A glutamate sits on a helix at this site on the target, a ferredoxin family protein from Nitrososphaerota, with an aspartate nearby and a largely nonpolar patch of alanines, prolines and cysteine-bearing loops alongside.

The target sequence: MSPPSVSSSPSTSQTALTQPTAEQTAPAASPGGQTTISLTGTGANYSKIEGPIDPEFKSKRQITGMYQGIKVWGPVDPPGQLGIWGTEVTVDFDICVADGACIEACPVNVFEWLDTPGHPASEKKPFMIREKDCIFCMACENVCPPQCVKIFQKN

The starting design, a 67-residue minibinder: PEERYRRYRRFRRLIKKVIEIIKELVKENGNGVTEEDVRKFLKKLGINDPMAIRMAIKLMYYYKRRS

Co-folded model of the target and the binder:
């Protein structure tokens, strides 16, 4: 009698993680950049709307998708849970209340509004589409009332 | 909660002020503006916040590249 005859899930293999080469070819943020996540769905799991953004989120979260070339750090269960977006210019979309201070303050226009209908904290988010143009001045991080913006500069 | 938002409103005003200051400084003086010039000018105006000074220097280099 074989004891652990598992009726295995339809999940083929955990080693079938996304292709290992994607990180080398992660495109610059652009409208034509890679997109693997949807902003719509039936997700209603929304458990946190207070800041600040976890400054250590990169060690705790997985990159679960891309949106127009911008990395998205999970978990993602749209529309109510969108995760943390960006690499150097990061915004926790589940904290953001669409104050707009970051967009107003950015001297190089990193951000554009992105519609996020159905998100309980706000129905638009500051999308860092021109992240590569950031000059690391820290204006956006310092003006954000819920502190959902974090700038990562390696020096 | 009112003190927290008062602080952020103060930062917002400071940032807008610094942007205009550095834009004008570079416009008036061109590529001759240095980090030391920015530091001295901000100190003279009573702007001593380290983050505001950092931002001002990064803005100086940004506006110099565009002029």
């Amino acid at each position: 009698m074989s004891p652990p005859s598992v009726s295995s899930s339809p999940s083929t293999s955990q080693t079938a993680l996304t292709q290992p080469t994607a990180e080398q070819t992660a495109p610059a943020a652009s409208p034509g950049g890679q997109t693997t996540i949807s902003l719509t769905g039936t997700g209603a799991n929304y458990s946190k709307i207070e800041g600040p953004i976890d400054p250590e989120f990169k060690s705790k979260r997985q990159i679960t998708g891309m949106y127009q070339g911008i990395k998205v750090w999970g978990p993602v269960d749209p529309p109510g849970q969108l995760g943390i977006w960006g690499t150097e210019v990061t915004v926790d979309f589940d904290i953001c209340v669409a104050d707009g201070a970051c967009i107003e303050a950015c001297p190089v226009n990193v951000f554009e509004w992105l519609d996020t209908p159905g998100h309980p904290a706000s129905e638009k988010k500051p999308f860092m589409i021109r992240e590569k143009d950031c000059i690391f001045c820290m204006a956006c991080e310092n003006v954000c009332p819920p502190q959902c913006v974090k700038i990562f500069q390696k020096n | 909660p009112e003190e927290r938002y008062r602080r952020y409103r103060r930062f917002r005003r400071l940032i807008k002020k610094v942007i205009e200051i550095i834009k004008e400084l570079v416009k008036e003086n061109g590529n001759g503006v240095t980090e030391e010039d920015v530091r001295k000018f901000l100190k003279k105006l009573g702007i001593n916040d380290p983050m505001a000074i950092r931002m001002a220097i990064k803005l100086m280099y940004y506006y110099k590249r565009r002029s």

Nobody measured binding here; all the structures and outcomes were computed predictions.

That glutamate is target E104, and at the start it shared salt bridges to binder R12 with target D99. Elsewhere on binder helix 1, Y5 and Y8 leaned on target P145, and I15 on target A139. Binder helix 3 laid M51, R54, M55, K58, L59 and Y62 across the target loops carrying P107, V108 and I135 through M138. Every swap below is in the binder, and each mutant was compared with the parent sequence, meaning the best design up to that point.

Honestly, the R7K plus K58R mutant looked like a wash in the prediction. Position 7 on helix 1 went from grazing target Q147 to having no stable partner. On helix 3, R58 kept the lysine's contacts with target I135, F136 and C137 and added a hydrogen bond to the F136 backbone. Neither that nor new contacts from binder R4, M51 and R54 made a clear difference, so the parent stayed.

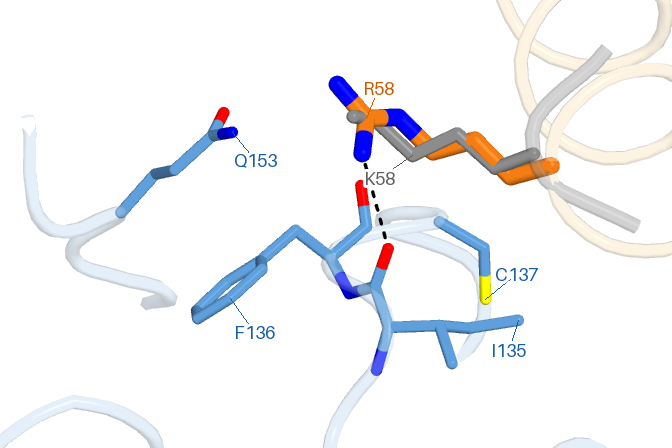
K58R beside target I135, F136, C137 and Q153, with the old side chain in gray, the new one in orange and target residues in blue. In every panel, a dashed line is a polar contact in that particular model; the text goes by what most predictions agree on, which may be fewer bonds.

M51D with L59V — predicted call: no difference. On helix 3, position 51 traded target M138 for N142, while the shorter V59 held on to target P107 but no longer reached I135. Helix 1 picked up contacts with target N142 and Q147, which may have offset the losses. Neither swap was kept.

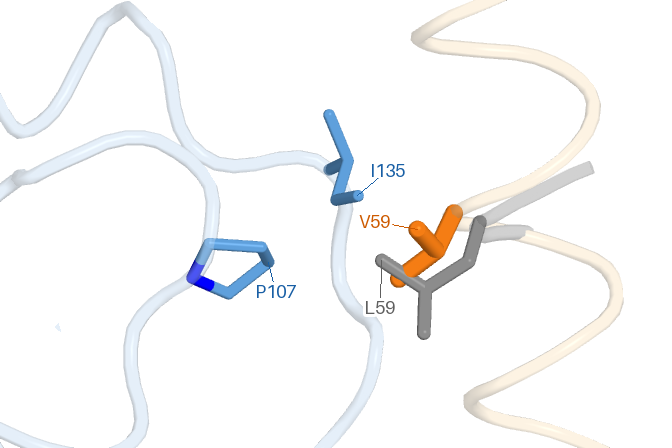
L59V with target P107 and I135.

Predicted binding to the target under L59G was impaired. The leucine had covered target P107 and I135, and with glycine the binder could not be placed reliably. Since valine had been tolerated, this position probably needed at least some nonpolar side chain; glycine may also have loosened helix 3.

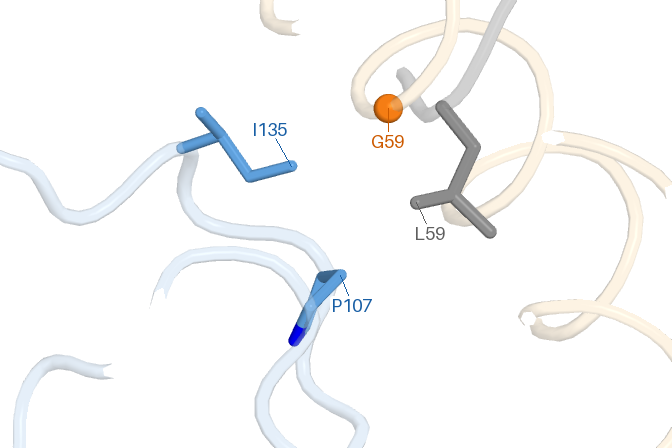
L59G next to target P107 and I135.

In terms of modelled binding, K16S with I19V was neither a gain nor a loss relative to the parent sequence. Position 16 on helix 1 had no lasting target contact either way, and position 19 merely went from brushing target A105 to brushing P107. Little was at stake in this pose, and the starting design remained the parent.

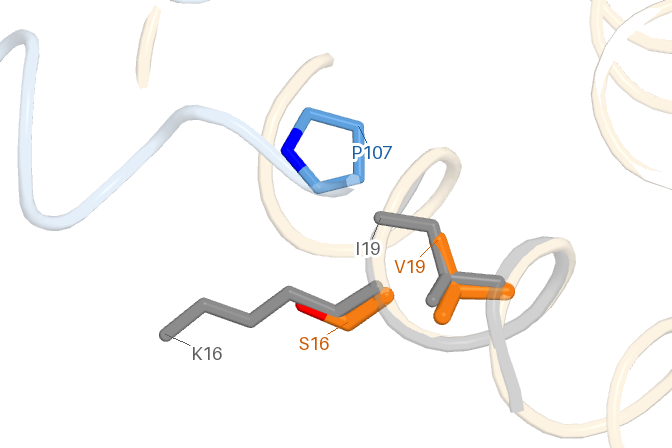
I19V and K16S with target P107, the old binder overlaid on the new pose.

Computed affinity for the target following I15K, with the parent sequence as reference, increased sharply. The isoleucine on helix 1 had rested on target A139, whereas the lysine lay against A105 and hydrogen bonded to the backbone of E104. Lysine can cover a small nonpolar residue with its carbon chain while offering its amine to a carbonyl, which plausibly suited this spot. Its neighbors shifted too: binder Y8 left target P145 for E104, and binder F11 settled on A139, although K58 lost target F136. I15K was carried forward.

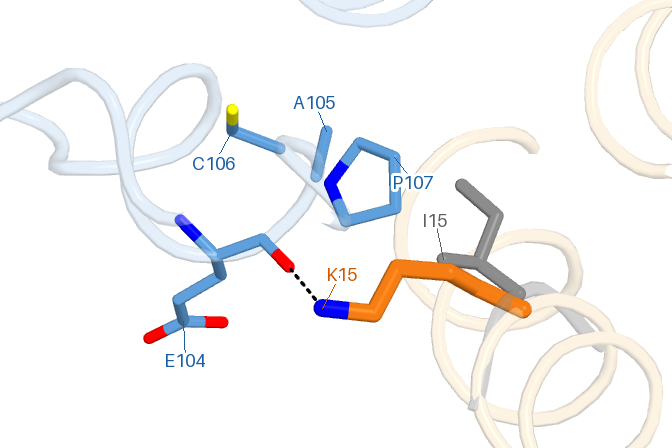
I15K among target E104, A105, C106 and P107, the old binder overlaid on the new pose.

The R4P plus K58R mutant honestly looked like a computed tie. Proline on helix 1 gave up the arginine's hydrogen bonds to the backbone of target N142 and C144, along with its contact with Q147. R58 kept target I135, bonded to its backbone and also reached C137. Loss and gain may have cancelled, and neither swap was retained.

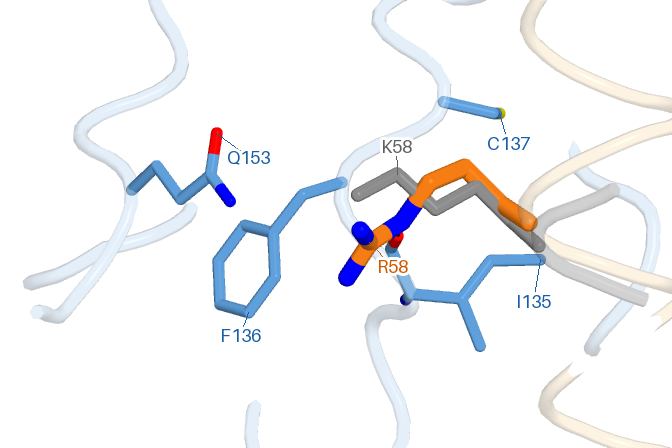
K58R with target I135, F136, C137 and Q153.

Y5K with M55F — predicted call: much worse. The tyrosine on helix 1 had lain against target P145, a classic pairing of aromatic ring and proline, and lysine found no replacement. F55 on helix 3 kept target P107 and C137 and added A139, but binder R12, I19 and L59 lost packing against target E104, P107 and I135, respectively. The missing ring, the added bulk or both could have been responsible.

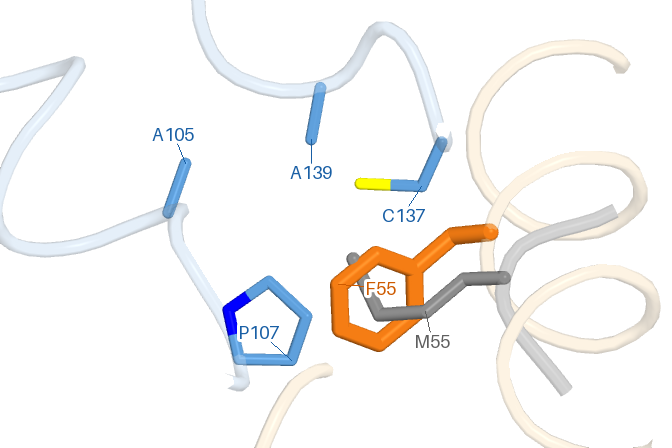
M55F amid target A105, P107, C137 and A139.

Modelled binding under F11S was severely impaired. The phenylalanine on helix 1 had covered target A139, and the serine version had no dependable pose. An alanine offers only a low nonpolar surface, so it probably took a large side chain to close the gap.

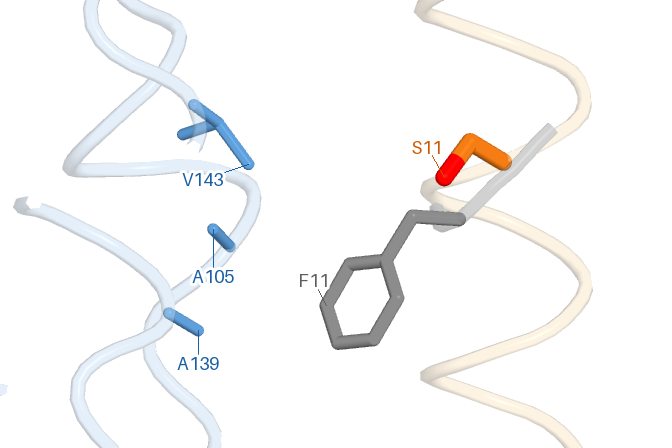
F11S near target A105, A139 and V143, the mutant overlaid on the earlier design's pose.

In terms of predicted binding, I19V with K58R was an improvement over the parent sequence. Valine loosened the contact of position 19 with target P107, while binder K15 now reached that proline. R58 kept target I135, hydrogen bonded to its backbone and added contact with F136. Each swap had appeared in neutral mutants with other partners, so neither could claim the gain alone. Both were carried forward.

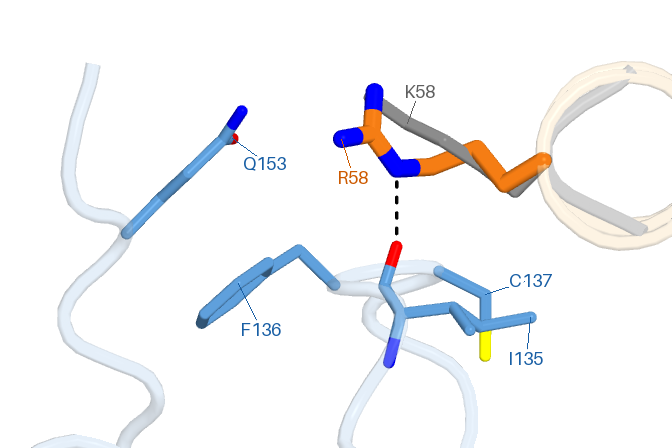
K58R alongside target I135, F136, C137 and Q153.

Expected affinity following R12E and L59D decreased steeply against the parent sequence. Binder R12 had formed a salt bridge with target E104, and L59 had sat on target P107 and I135; afterward, no convincing complex emerged. One swap presumably set acid against acid and the other put a charge on a greasy patch, though their shares could not be separated.

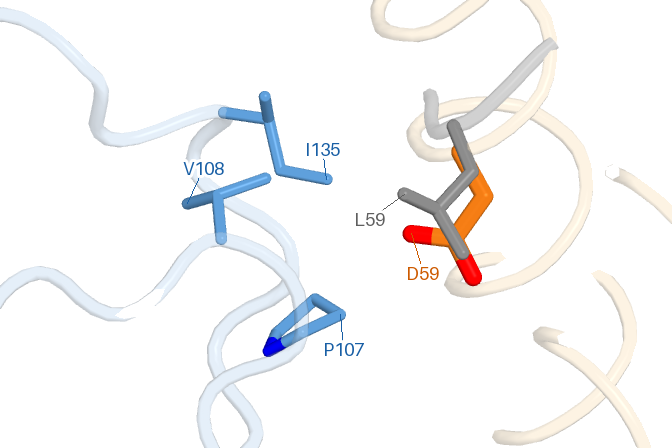
L59D by target P107, V108 and I135, the mutant overlaid on the earlier design's pose.

Honestly, the V19I plus Y62M mutant looked like an improvement in the model. Restoring isoleucine on helix 1 turned a glancing touch on target P107 back into real packing. On helix 3, methionine met the same target V108 and I135 as tyrosine had, and its flexible chain may have fitted those branched residues more easily. Both swaps joined the parent, with the credit unresolved.

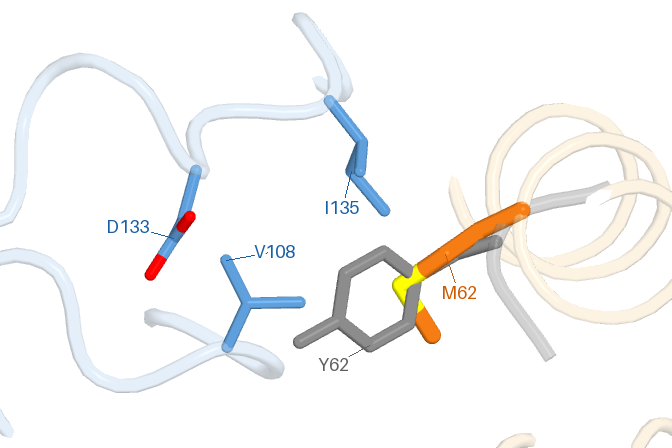
Y62M with target V108, D133 and I135.

Y8H with M55D — computed call: far worse. Binder Y8 had spanned target A101, E104 and V143, and M55 had lain on target P107 and C137. The mutant could not be positioned with any confidence. Burying an aspartate against that nonpolar surface was likely costly, and the smaller histidine may have contributed.

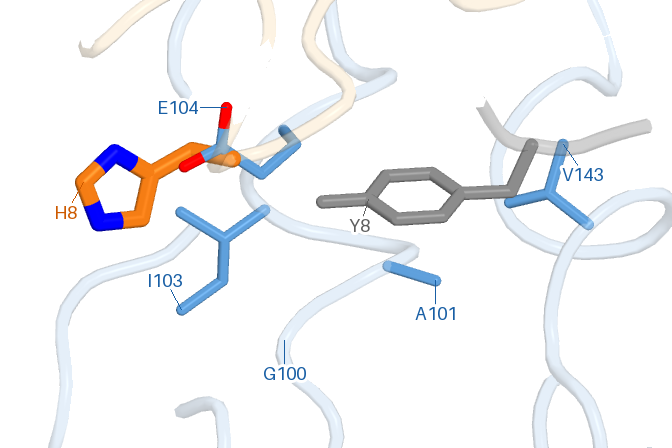
Y8H near target G100, A101, I103, E104 and V143, the mutant overlaid on the earlier design's pose.

Predicted binding under R4W and K15R, both on helix 1, was badly impaired. Tryptophan kept target P145 but lost Q147 and the hydrogen bonds to the N142 and C144 backbone. R15 preserved the lysine's bonds to the backbone of target E104 and C106 and its contact with A105, but let go of P107. Either the lost polar contacts or a poorer fit at position 15 could have mattered.

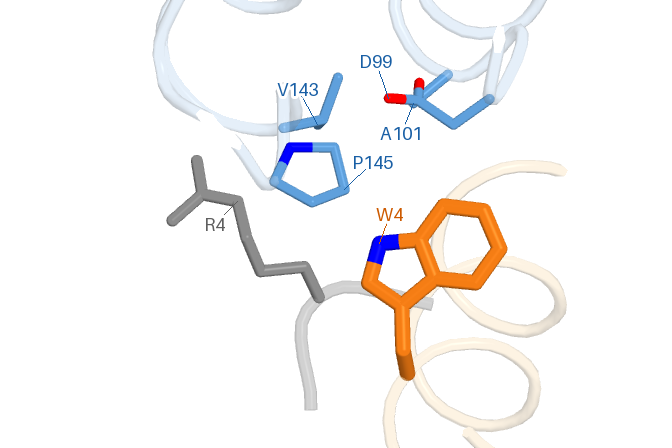
R4W beside target D99, A101, V143 and P145, the old binder overlaid on the new pose.

In terms of computed binding, Y5K with M55L was a big step backward from the parent sequence. K5 only skimmed target D99 and P145, where tyrosine had rested on the proline. L55 kept target P107 and C137, yet binder I19 came off P107 and M62 off V108. Y5K was common to two large drops, making it the natural suspect, but M55 was also replaced both times.

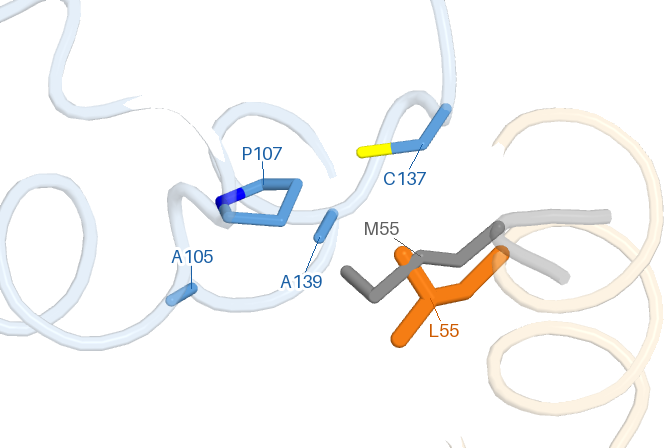
M55L amid target A105, P107, C137 and A139.

Modelled affinity following Y8R and M51L increased relative to the parent sequence. Tyrosine had lain across target A101, E104 and V143; arginine kept A101, formed salt bridges with D99 and E104, and hydrogen bonded to the D99 backbone. Binder R4 also turned to D99, leaving target N142 and Q147. L51 on helix 3 touched target A139 and N142 just as methionine had. Better charge matching was the likelier explanation, though it was not isolated, and both swaps were kept.

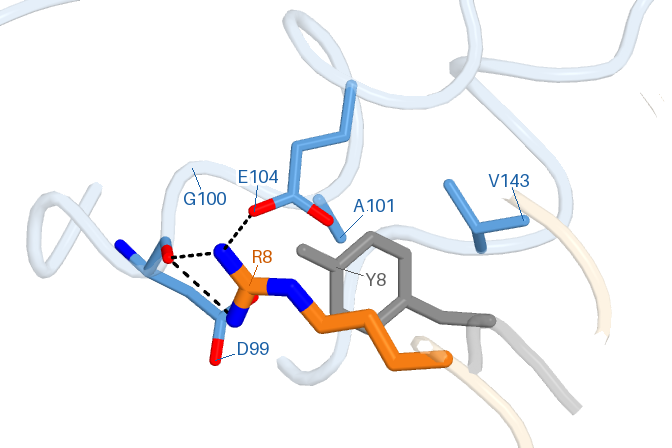
Y8R with target D99, G100, A101, E104 and V143.

The R4S plus R8Y mutant honestly looked like a step backward in the prediction. Serine still touched target P145 but lost the salt bridge to D99. Tyrosine contacted target A101, E104 and V143 and hydrogen bonded to E104, which apparently did not make up for the ion pairs removed from helix 1. The parent stood.

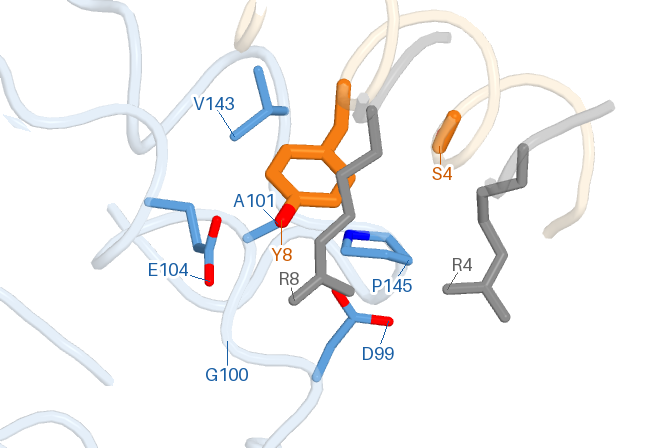
R8Y and R4S with target D99, G100, A101, E104, V143 and P145.

The best design overall carried Y8R, I15K, M51L, K58R and Y62M, with position 19 back at isoleucine. It was predicted to bind far better than the start, through a confidently modelled interface.

Its sequence: PEERYRRRRRFRRLKKKVIEIIKELVKENGNGVTEEDVRKFLKKLGINDPLAIRMAIRLMYMYKRRS

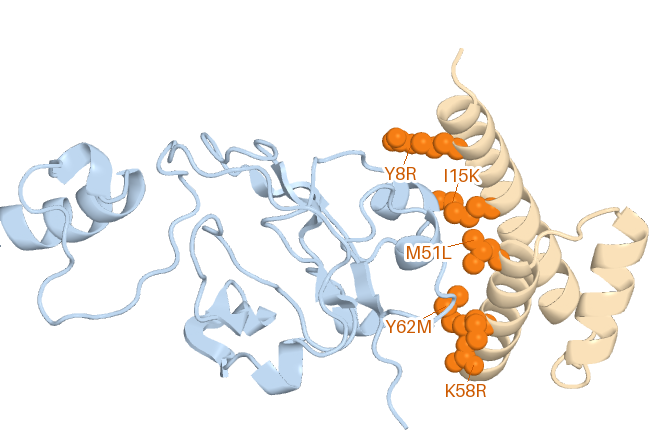
The whole final complex, with the target in pale blue, the binder in pale orange and side chains that differ from the start as orange spheres.

If you are designing against this target, the predictions favored positive charge on helix 1 facing target D99 and E104, supplied by binder R4, R8 and R12. They also favored long hydrogen bond donors reaching exposed backbone. Binder K15, bonded to target E104 and C106, gave the only gain traceable to a single swap, while R54 and R58 made similar bonds along target I135 to C137.

Around those polar contacts, the predictions favored nonpolar cover: binder F11 over target A105 and A139, L51 by A139 and N142, and I19, M55, L59 and M62 across target P107, V108, I135 and C137. They argued directly against serine at binder position 11 and glycine at 59. On the weaker evidence of paired swaps, they also argued against acids at 12, 55 or 59, replacing Y5 and M55 together, and combining R4W with K15R.